Our target is a thioredoxin family protein from a Flavobacteriales bacterium: MFTKKNYISLFIIFLLSYNSYSQKEGWLTGFPDVFEKSIKENKPIMANFTGSDWCGWCIRLDKAVFQTEEFKKWAKENVILLELDFPRRKKLEPNLEATNNELQNIFQVRGFPTVWIFSVTKTEDDKFSINANLSNPFQKMGYMGSAKDFISKADYIIEKMNEIY

The starting antibody Fv, numbered sequentially along each chain: VH: EVQLVESGGGLVKPGGSLKLSCAASGFTTSTYYLSWVRQSPEKRLEWVAEVDQDGDNKYYPDTLTGRFTISRDNAKNTLYLEMTSLRSEDTAMYYCASNEGSIEYWGQGTLVTVSA VL: DIVMTQSPSSLAVSVGEKVTMSCRSSQSLYYTRSKLDRLAWFQQKPGQSPKMLIYWASKRYSGVPDRFTGSGSGTDFTLTISSVQAEDLAVYYCKQDLDEPTFGGGTKLEIK

The two are predicted to dock like this:
């Protein structure tokens, strides 16, 4: 794997899931269809690693940002939304759980909520390269209590990504 | 067995500073939020600070912002609270707690007394 | 901030009696996406730290006896002890974490 000093390209082998799961209020679940959509629309992926039924700050982020009309309008124009839920009171469909766990491991997510903005490049034969800097994670966001502030930070991240990738 | 053990409490004059520690064992701390909650002499419980699983996001009530700093060291399984500009109303038992959907495990507390 | 109001402030009962205590929030604690009320109950025995009894309004925490029942939704919540035991002498607190966490003032249960 050859990358620029602060950037890591990762290859993901998809064994089971070639179909996107049902959208939930503009959010996709599962992959690789999310990656294809990102490339087709030339929009980065905003991935929300969340605990929908236990994580208090995840719930507060959802209410303060993701459920606002300001964020929904901005997101429709600027990103592909990917939900990565890790519930404790319900069971996910096994393939969805497996794909969520795989991305959690790739992005080394240990704290919730965690939001990653990343881009993908298609290589060969259903393989994807993820453009994310794990060592200096400027593409990573946590809780923010204002949709305006969250969007401003996301716009900055996307602008910086466009300069690098 | 889950254990949370606080230390660093004591008597301090108004305007002074203290750093509290909480040693955690018996669970994987990286899957839990860690919190400080205090109990006044009148037995009122008040959330003081919280930090997410990896230490990146830190949260405080507005009334304490700027005076208290929470941090965690997951390699040592230890939570910290740095308190500055202490006031008499900060006198309380300070509890370390873990949060997995609600505050589930509490330490035994460390007493902070702020008195002239 | 969400204000939590508990009542009564204290009560005294005999062993074997049923007790109820109330917790009221200034705003609904219901989160529509998870369909759960973000309300918990804690027990604090004399000289001890608080311990969780109930989470999500009605779910008993592991090891909590069946005599403890949480109920209610929205803004009105109740903790019921169906047959009080001597070891239930404690202060009982409710707490919300739909927003920045806040606690009720507590209900002191005394045993006659």
């Amino acid at each position: 794997m050859f990358t620029k000093k602060n950037y890591i390209s990762l290859f993901i082998i998809f064994l089971l899931s070639y179909n996107s799961y049902s959208q939930k209020e503009g959010w996709l679940t599962g992959f690789p269809d999310v990656f294809e959509k990102s490339i087709k629309e030339n929009k980065p992926i905003m991935a929300n690693f969340t605990g929908s039924d236990w994580c208090g700050w995840c719930i507060r982020l959802d209410k303060a940002v993701f459920q606002t009309e300001e964020f929904k309008k901005w997101a429709k124009e600027n990103v592909i939304l990917l939900e990565l839920d890790f519930p404790r009171r319900k069971k996910l469909e096994p393939n969805l759980e497996a794909t969520n766990n795989e991305l959690q491991n790739i992005f080394q997510v240990r704290g919730f909520p965690t939001v990653w903005i990343f881009s993908v490049t298609k290589t060969e034969d259903d393989k994807f390269s993820i453009n994310a800097n794990l060592s200096n994670p400027f593409q990573k966001m946590g809780y923010m209590g204002s949709a305006k502030d969250f969007i401003s930070k996301a716009d900055y991240i996307i602008e910086k990504m466009n300069e690098i990738y | 067995e889950v254990q949370l053990v606080e230390s660093g409490g004591g008597l301090v004059k108004p305007g002074g500073s203290l750093k509290l520690s909480c040693a955690a064992s018996g669970f994987t701390t990286s899957t839990y939020y860690l919190s400080w909650v205090r109990q006044s002499p009148e037995k009122r419980l008040e959330w003081v600070a919280e930090v997410d699983q990896d230490g990146d996001n830190k949260y405080y009530p507005d009334t304490l912002t700027g005076r208290f700093t929470i941090s965690r060291d997951n390699a040592k399984n230890t939570l910290y609270l740095e308190m500055t500009s202490l006031r008499s109303e900060d006198t309380a038992m300070y509890y370390c707690a873990s949060n997995e959907g609600s505050i589930e495990y509490w330490g035994q507390g460390t007493l902070v007394t702020v008195s002239a | 901030d969400i204000v939590m109001t508990q009542s009564p402030s204290s009560l005294a009962v005999s062993v074997g009696e049923k007790v109820t205590m109330s917790c009221r929030s200034s705003q609904s604690l219901y989160y529509t996406r998870s369909k759960l009320d973000r309300l918990a109950w804690f027990q604090q025995k004399p000289g001890q730290s608080p311990k969780m009894l109930i989470y999500w309004a009605s779910k008993r925490y592991s090891g909590v006896p069946d005599r403890f029942t949480g109920s209610g939704s929205g803004t009105d919540f109740t903790l019921t002890i169906s047959s009080v035991q001597a070891e239930d002498l404690a202060v009982y607190y409710c707490k919300q974490d739909l927003d920045e966490p806040t606690f009720g003032g507590g209900t002191k249960l005394e045993i006659k």

Every structure and every verdict on binding here is a prediction from a modeled interface, not a measurement.

We began with VH T31R, in CDR-H1, which outperformed the starting design in silico. Threonine and arginine both only grazed the target's Arg88. Elsewhere, VL Leu98 gained packing on target Lys63, while VL contacts with target Asp53 and Trp54 lapsed. None of this clearly explained the gain, but the variant became the parent sequence.

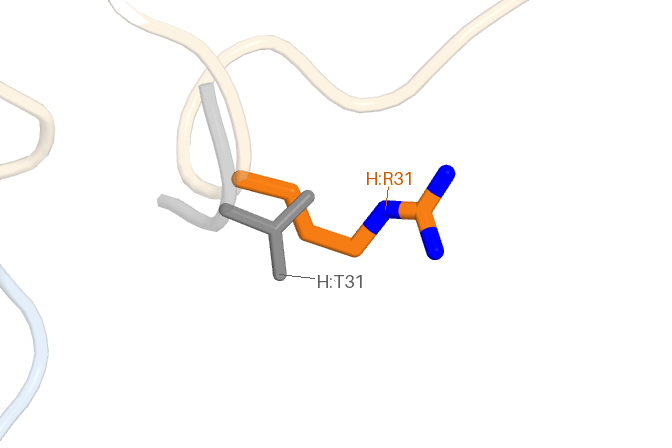
VH T31R, with the old side chain gray and the new one orange; target residues, otherwise blue, are too distant to be drawn. In every panel, a dashed line is a polar contact in that particular model; the text follows the consensus of the predictions, so the two can differ.

Next came VH D52Q/E100N, and it outperformed the parent sequence. In CDR-H2, Asp52 had hardly reached target Phe112, whereas the longer glutamine lay against target Gly111 and Phe112 and hydrogen-bonded to the Pro113 backbone. In CDR-H3, Asn100 traded a salt bridge with target Arg88 for a bond through its own backbone. Glutamine's reach plausibly helped, though the edits were not tested apart. Both were carried forward.

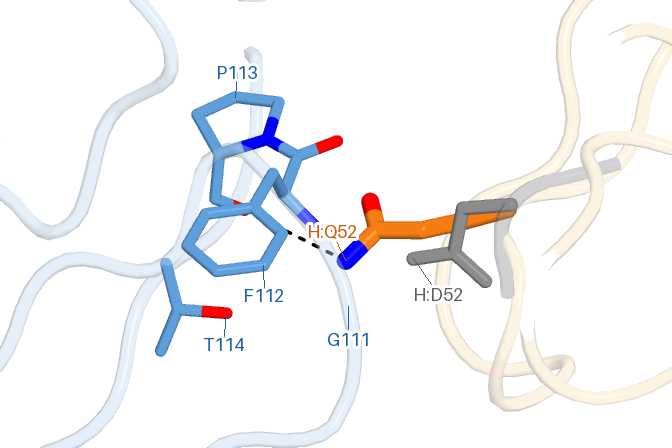
VH D52Q beside target Gly111, Phe112, Pro113 and Thr114.

VH Y33F with VL Y31F underperformed in silico. Both rings, each in its chain's first CDR, still packed against the target. Without their hydroxyls, however, VH position 33 lost its hydrogen bond to the target's Phe112 backbone, and VL position 31 lost its bond to target Asp62. At least one of those bonds probably mattered.

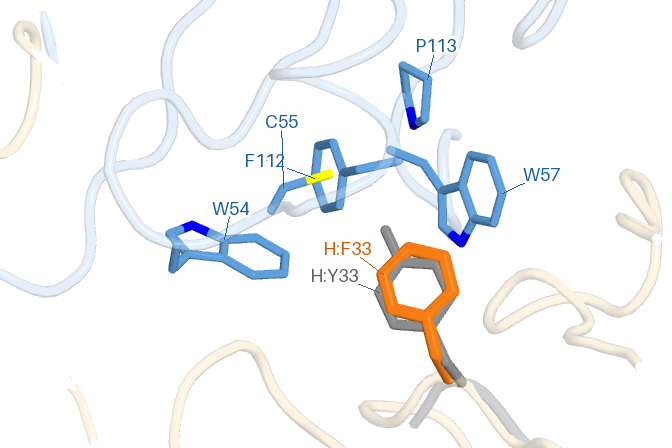
VH Y33F with target Trp54, Cys55, Trp57, Phe112 and Pro113.

The variant pairing VH N57L with VL D97E underperformed by a wide margin. In CDR-H2, leucine settled on target Gly142, which asparagine had only brushed. In CDR-L3, Glu97 lost the backbone hydrogen bond that Asp97 had made to target Arg60, and VL Arg33 also lost a salt bridge to target Asp85. The polar losses may have outweighed the added packing.

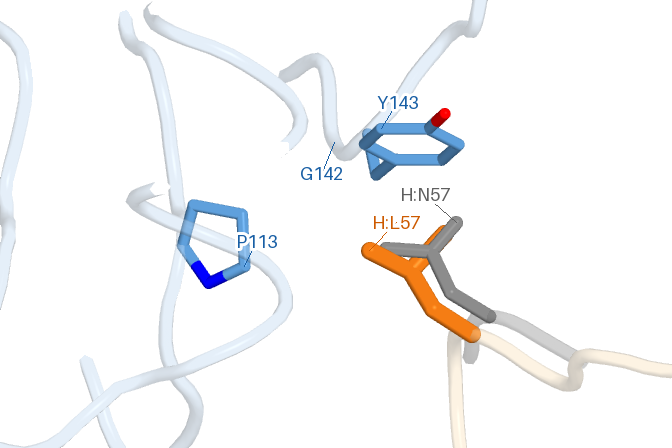
VH N57L near target Pro113, Gly142 and Tyr143.

With VH N57Q/Y59F, both in CDR-H2, the design outperformed the parent sequence in silico. Gln57 packed against target Gly142 and Tyr143 and hydrogen-bonded to the latter's backbone, something leucine's side chain could not do. Phe59 kept the tyrosine's contacts with target Trp57 and Tyr143, while VH Asp56 lost its salt bridge to target Lys140. A longer amide reaching exposed backbone was again a plausible explanation, but the credit belonged to the pair, and both joined the parent sequence.

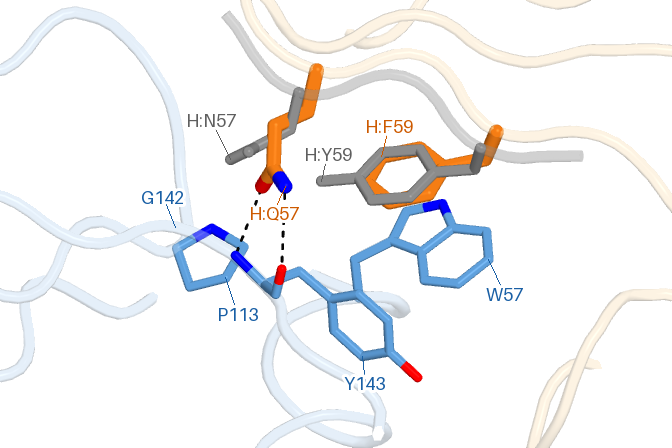
VH N57Q/Y59F with target Trp57, Pro113, Gly142 and Tyr143.

A single CDR-H2 edit, VH E50I, underperformed. Glutamate had hydrogen-bonded to target Trp57, and isoleucine scarcely touched it. We tend to think of tryptophan as greasy, but its ring NH is a donor, and here it seemed to prefer an acceptor nearby.

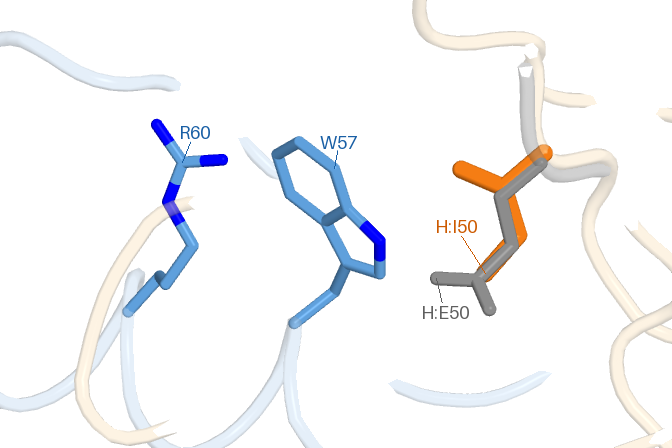
VH E50I beside target Trp57 and Arg60.

VL Y55H/L98I performed on a par with the parent sequence and was not kept. Framework Tyr55 had rested on target Arg89, while histidine found no stable contact. In CDR-L3, isoleucine met target Lys63 just as leucine had. Apparently the lost packing cost little in this combination.

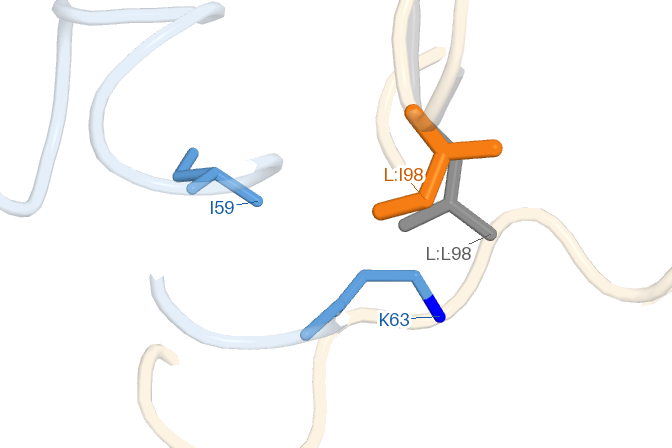
VL L98I with target Ile59 and Lys63.

Then VH Q53F with VL Y31K underperformed severely in silico. Gln53, in CDR-H2, had packed on target Trp54 and Gly111 and bonded to the Phe112 backbone. VL Tyr31 had lain on target Ile59 and Lys63 and bonded to Asp62. The variant could not be placed reliably on the target, so we had no new contacts to interpret.

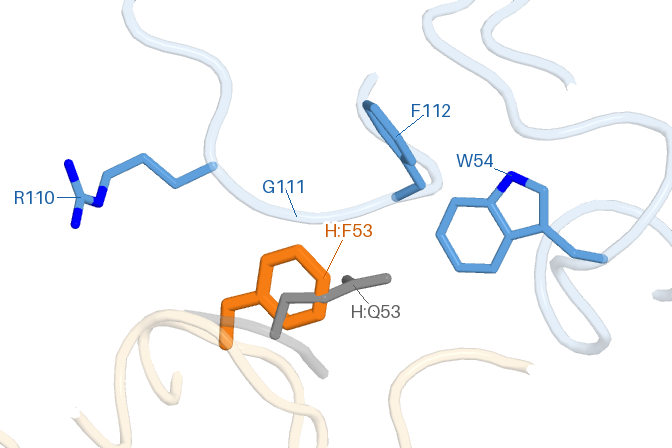
VH Q53F with target Trp54, Arg110, Gly111 and Phe112.

Combining VH Y33R with VL R33Y also underperformed heavily. The new VH arginine still bonded to the target's Phe112 backbone and touched Trp57, but packed on Trp54 in place of Phe112. In CDR-L1, tyrosine gave up arginine's salt bridges to target Asp62 and Glu83 for contacts with Gln23, Lys24 and Gln67, including a hydrogen bond to the last. Losing the charge pairing, the VH aromatic ring or both could explain the drop.

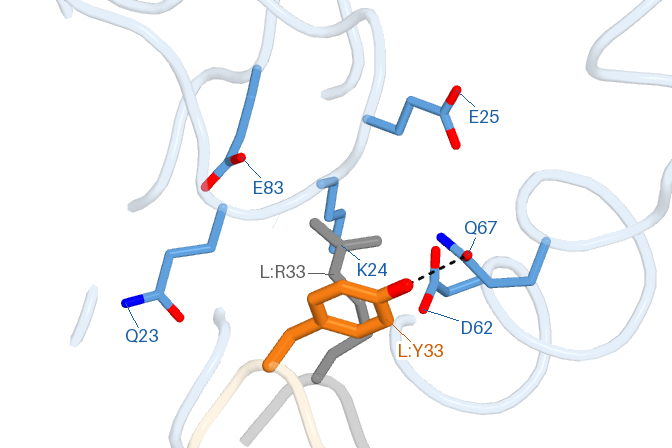
VL R33Y among target Gln23, Lys24, Glu25, Asp62, Gln67 and Glu83.

VH N100G with VL Y31W came out about level, leaving the parent sequence unchanged. Glycine lost Asn100's hydrogen bonds to target Arg88 and Arg89. Tryptophan lost the tyrosine's bond to target Asp62, but spread across Ile59, Asp62, Lys63 and Gln67. The broader packing may have compensated, or those bonds may have been worth little.

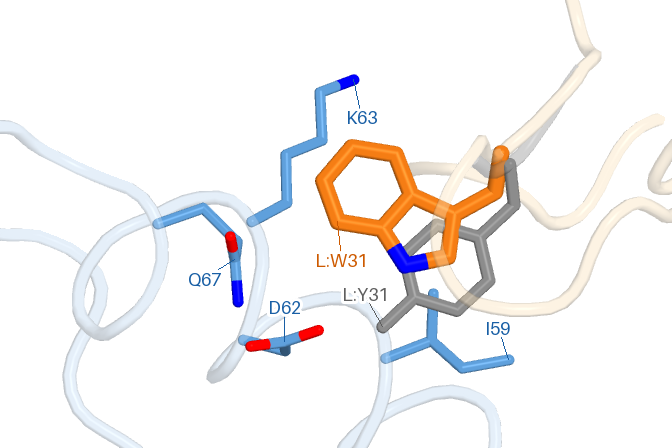
VL Y31W against target Ile59, Asp62, Lys63 and Gln67.

On its own, VL D97K underperformed in silico. The backbone hydrogen bond to target Arg60 survived, but a positive side chain now replaced a negative one near that arginine. Unfavorable electrostatics was a reasonable inference, although contacts also shifted elsewhere, with VH Asn100 losing its bond to target Arg88.

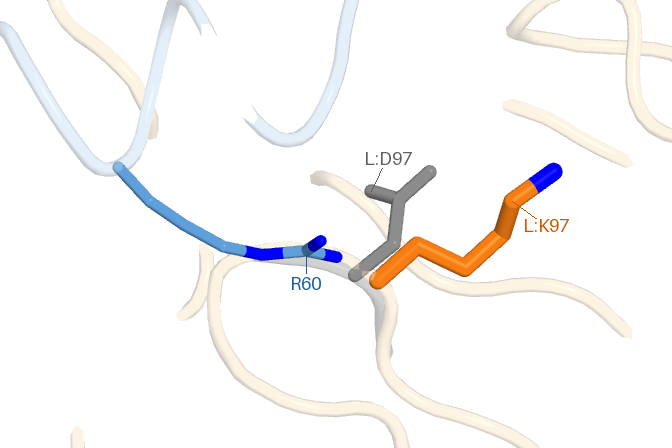
VL D97K beside target Arg60.

The variant carrying VH N100Y and VL L98S underperformed as well. Tyrosine packed on target Arg88 in place of asparagine's hydrogen bonds to Arg88 and Arg89. Serine made the opposite exchange, hydrogen-bonding to target Lys63 where leucine had packed. Since glycine had been tolerated at VH position 100, the lost leucine was a suspect, though neither edit was isolated.

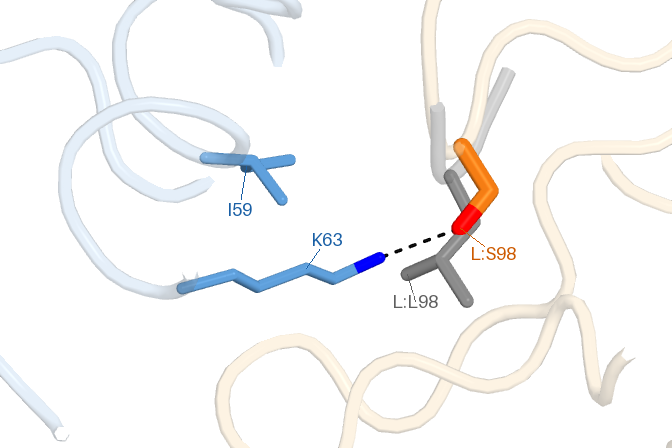
VL L98S with target Ile59 and Lys63.

VH N100Q roughly matched the parent sequence in silico and was not adopted. Glutamine only skimmed target Arg89, and both of asparagine's hydrogen bonds disappeared. That suggested they were dispensable, although a restored salt bridge from VH Asp56 to target Lys140 may have offset the loss.

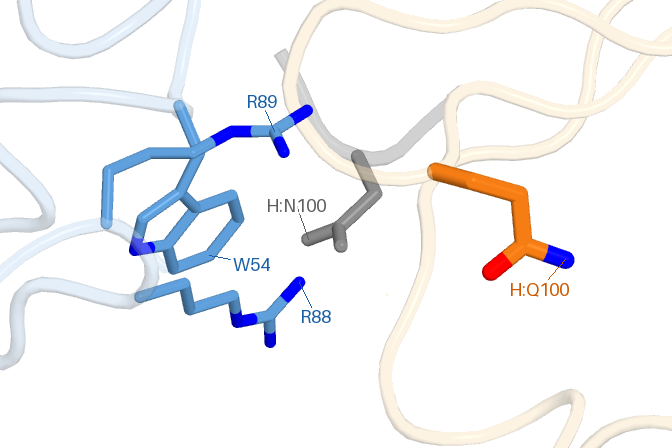
VH N100Q near target Trp54, Arg88 and Arg89.

For VH Q53Y/E104D, the result was a large underperformance. Tyrosine retained the packing on target Trp54 and Gly111 but lost the bond to the Phe112 backbone, and neighboring VH Gln52 lost its bond to target Pro113. In CDR-H3, Asp104 gave up only a faint contact with target Arg89. Both variants with a ring at VH position 53 had now fared badly, which pointed toward the glutamine, though each carried a second edit.

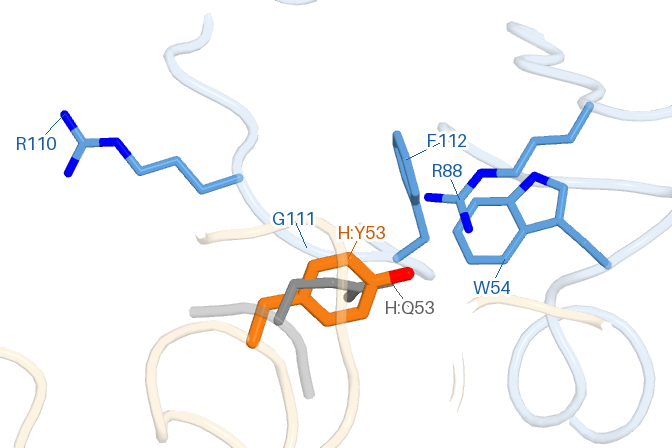
VH Q53Y with target Trp54, Arg88, Arg110, Gly111 and Phe112.

VH F59S/G101L greatly underperformed the parent sequence. Serine still touched target Trp57 but, unlike phenylalanine, missed Tyr143. In CDR-H3, leucine packed on target Trp54 and Arg89 at the expense of glycine's backbone-to-backbone hydrogen bond with Trp54. Glycine may have allowed a closer approach, and the missing ring may have added to the cost.

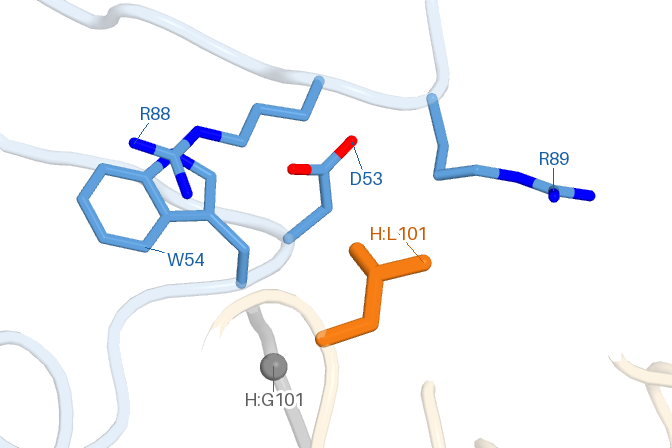
VH G101L among target Asp53, Trp54, Arg88 and Arg89.

In CDR-H1, VH R31Y/Y33I underperformed in silico. Tyr31 kept arginine's contacts with target Arg88, added a hydrogen bond and removed a close pairing of like charges. Ile33, however, lost the packing on target Trp57 and Phe112 and the bond to the Phe112 backbone, and merely grazed Trp54. That loss probably outweighed any benefit at position 31.

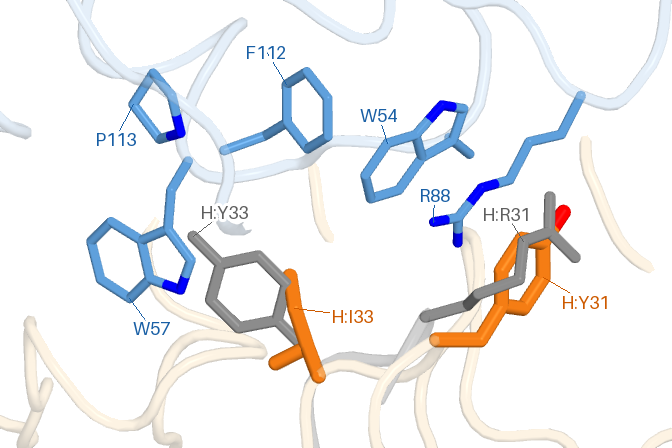
VH R31Y/Y33I with target Trp54, Trp57, Arg88, Phe112 and Pro113.

So the best design carried VH T31R/D52Q/N57Q/Y59F/E100N, with VL unchanged. It far outperformed the start in silico, and its interface was predicted with confidence.

Its sequence: VH: EVQLVESGGGLVKPGGSLKLSCAASGFTTSRYYLSWVRQSPEKRLEWVAEVQQDGDQKFYPDTLTGRFTISRDNAKNTLYLEMTSLRSEDTAMYYCASNNGSIEYWGQGTLVTVSA VL: DIVMTQSPSSLAVSVGEKVTMSCRSSQSLYYTRSKLDRLAWFQQKPGQSPKMLIYWASKRYSGVPDRFTGSGSGTDFTLTISSVQAEDLAVYYCKQDLDEPTFGGGTKLEIK

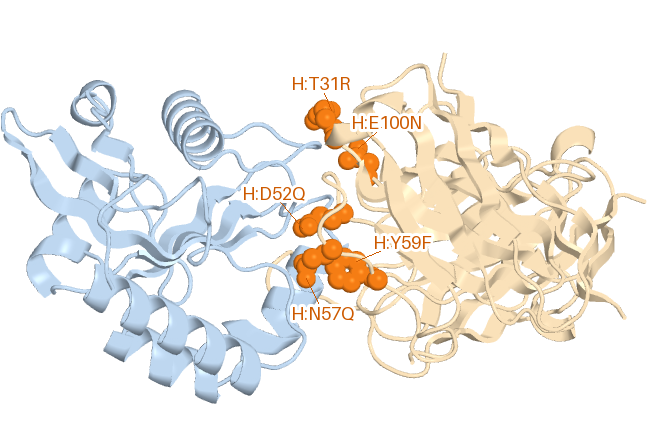
The final complex, with the target pale blue, the binder pale orange and side chains that differ from the start as orange spheres.

What, then, does this target want? The predictions favored hydrogen bonds to its loop backbone: glutamines at VH positions 52, 53 and 57, along with VH Tyr33, reached target Phe112, Pro113 and Tyr143. Around target Trp57, they favored an acceptor, VH Glu50, amid the rings of VH Tyr33, Phe59 and the untested Trp47. Beside target Trp54, they favored keeping VH Gly101.

On VL, the preferred pattern was Arg33 facing target Asp62 and Glu83, Asp97 near target Arg60, tyrosine or tryptophan at position 31, and leucine or isoleucine at 98 against target Lys63. VH position 100 was more forgiving, accepting asparagine, glutamine or glycine.

Much of this rested on paired edits. With that caution, the predictions argued against rings at VH 53, replacing VH Tyr33, bulk at VH 101, a hydrophobic residue at VH 50 and positive charge at VL 97. Above all, they discouraged trading a hydrogen bond to the target's backbone for packing alone.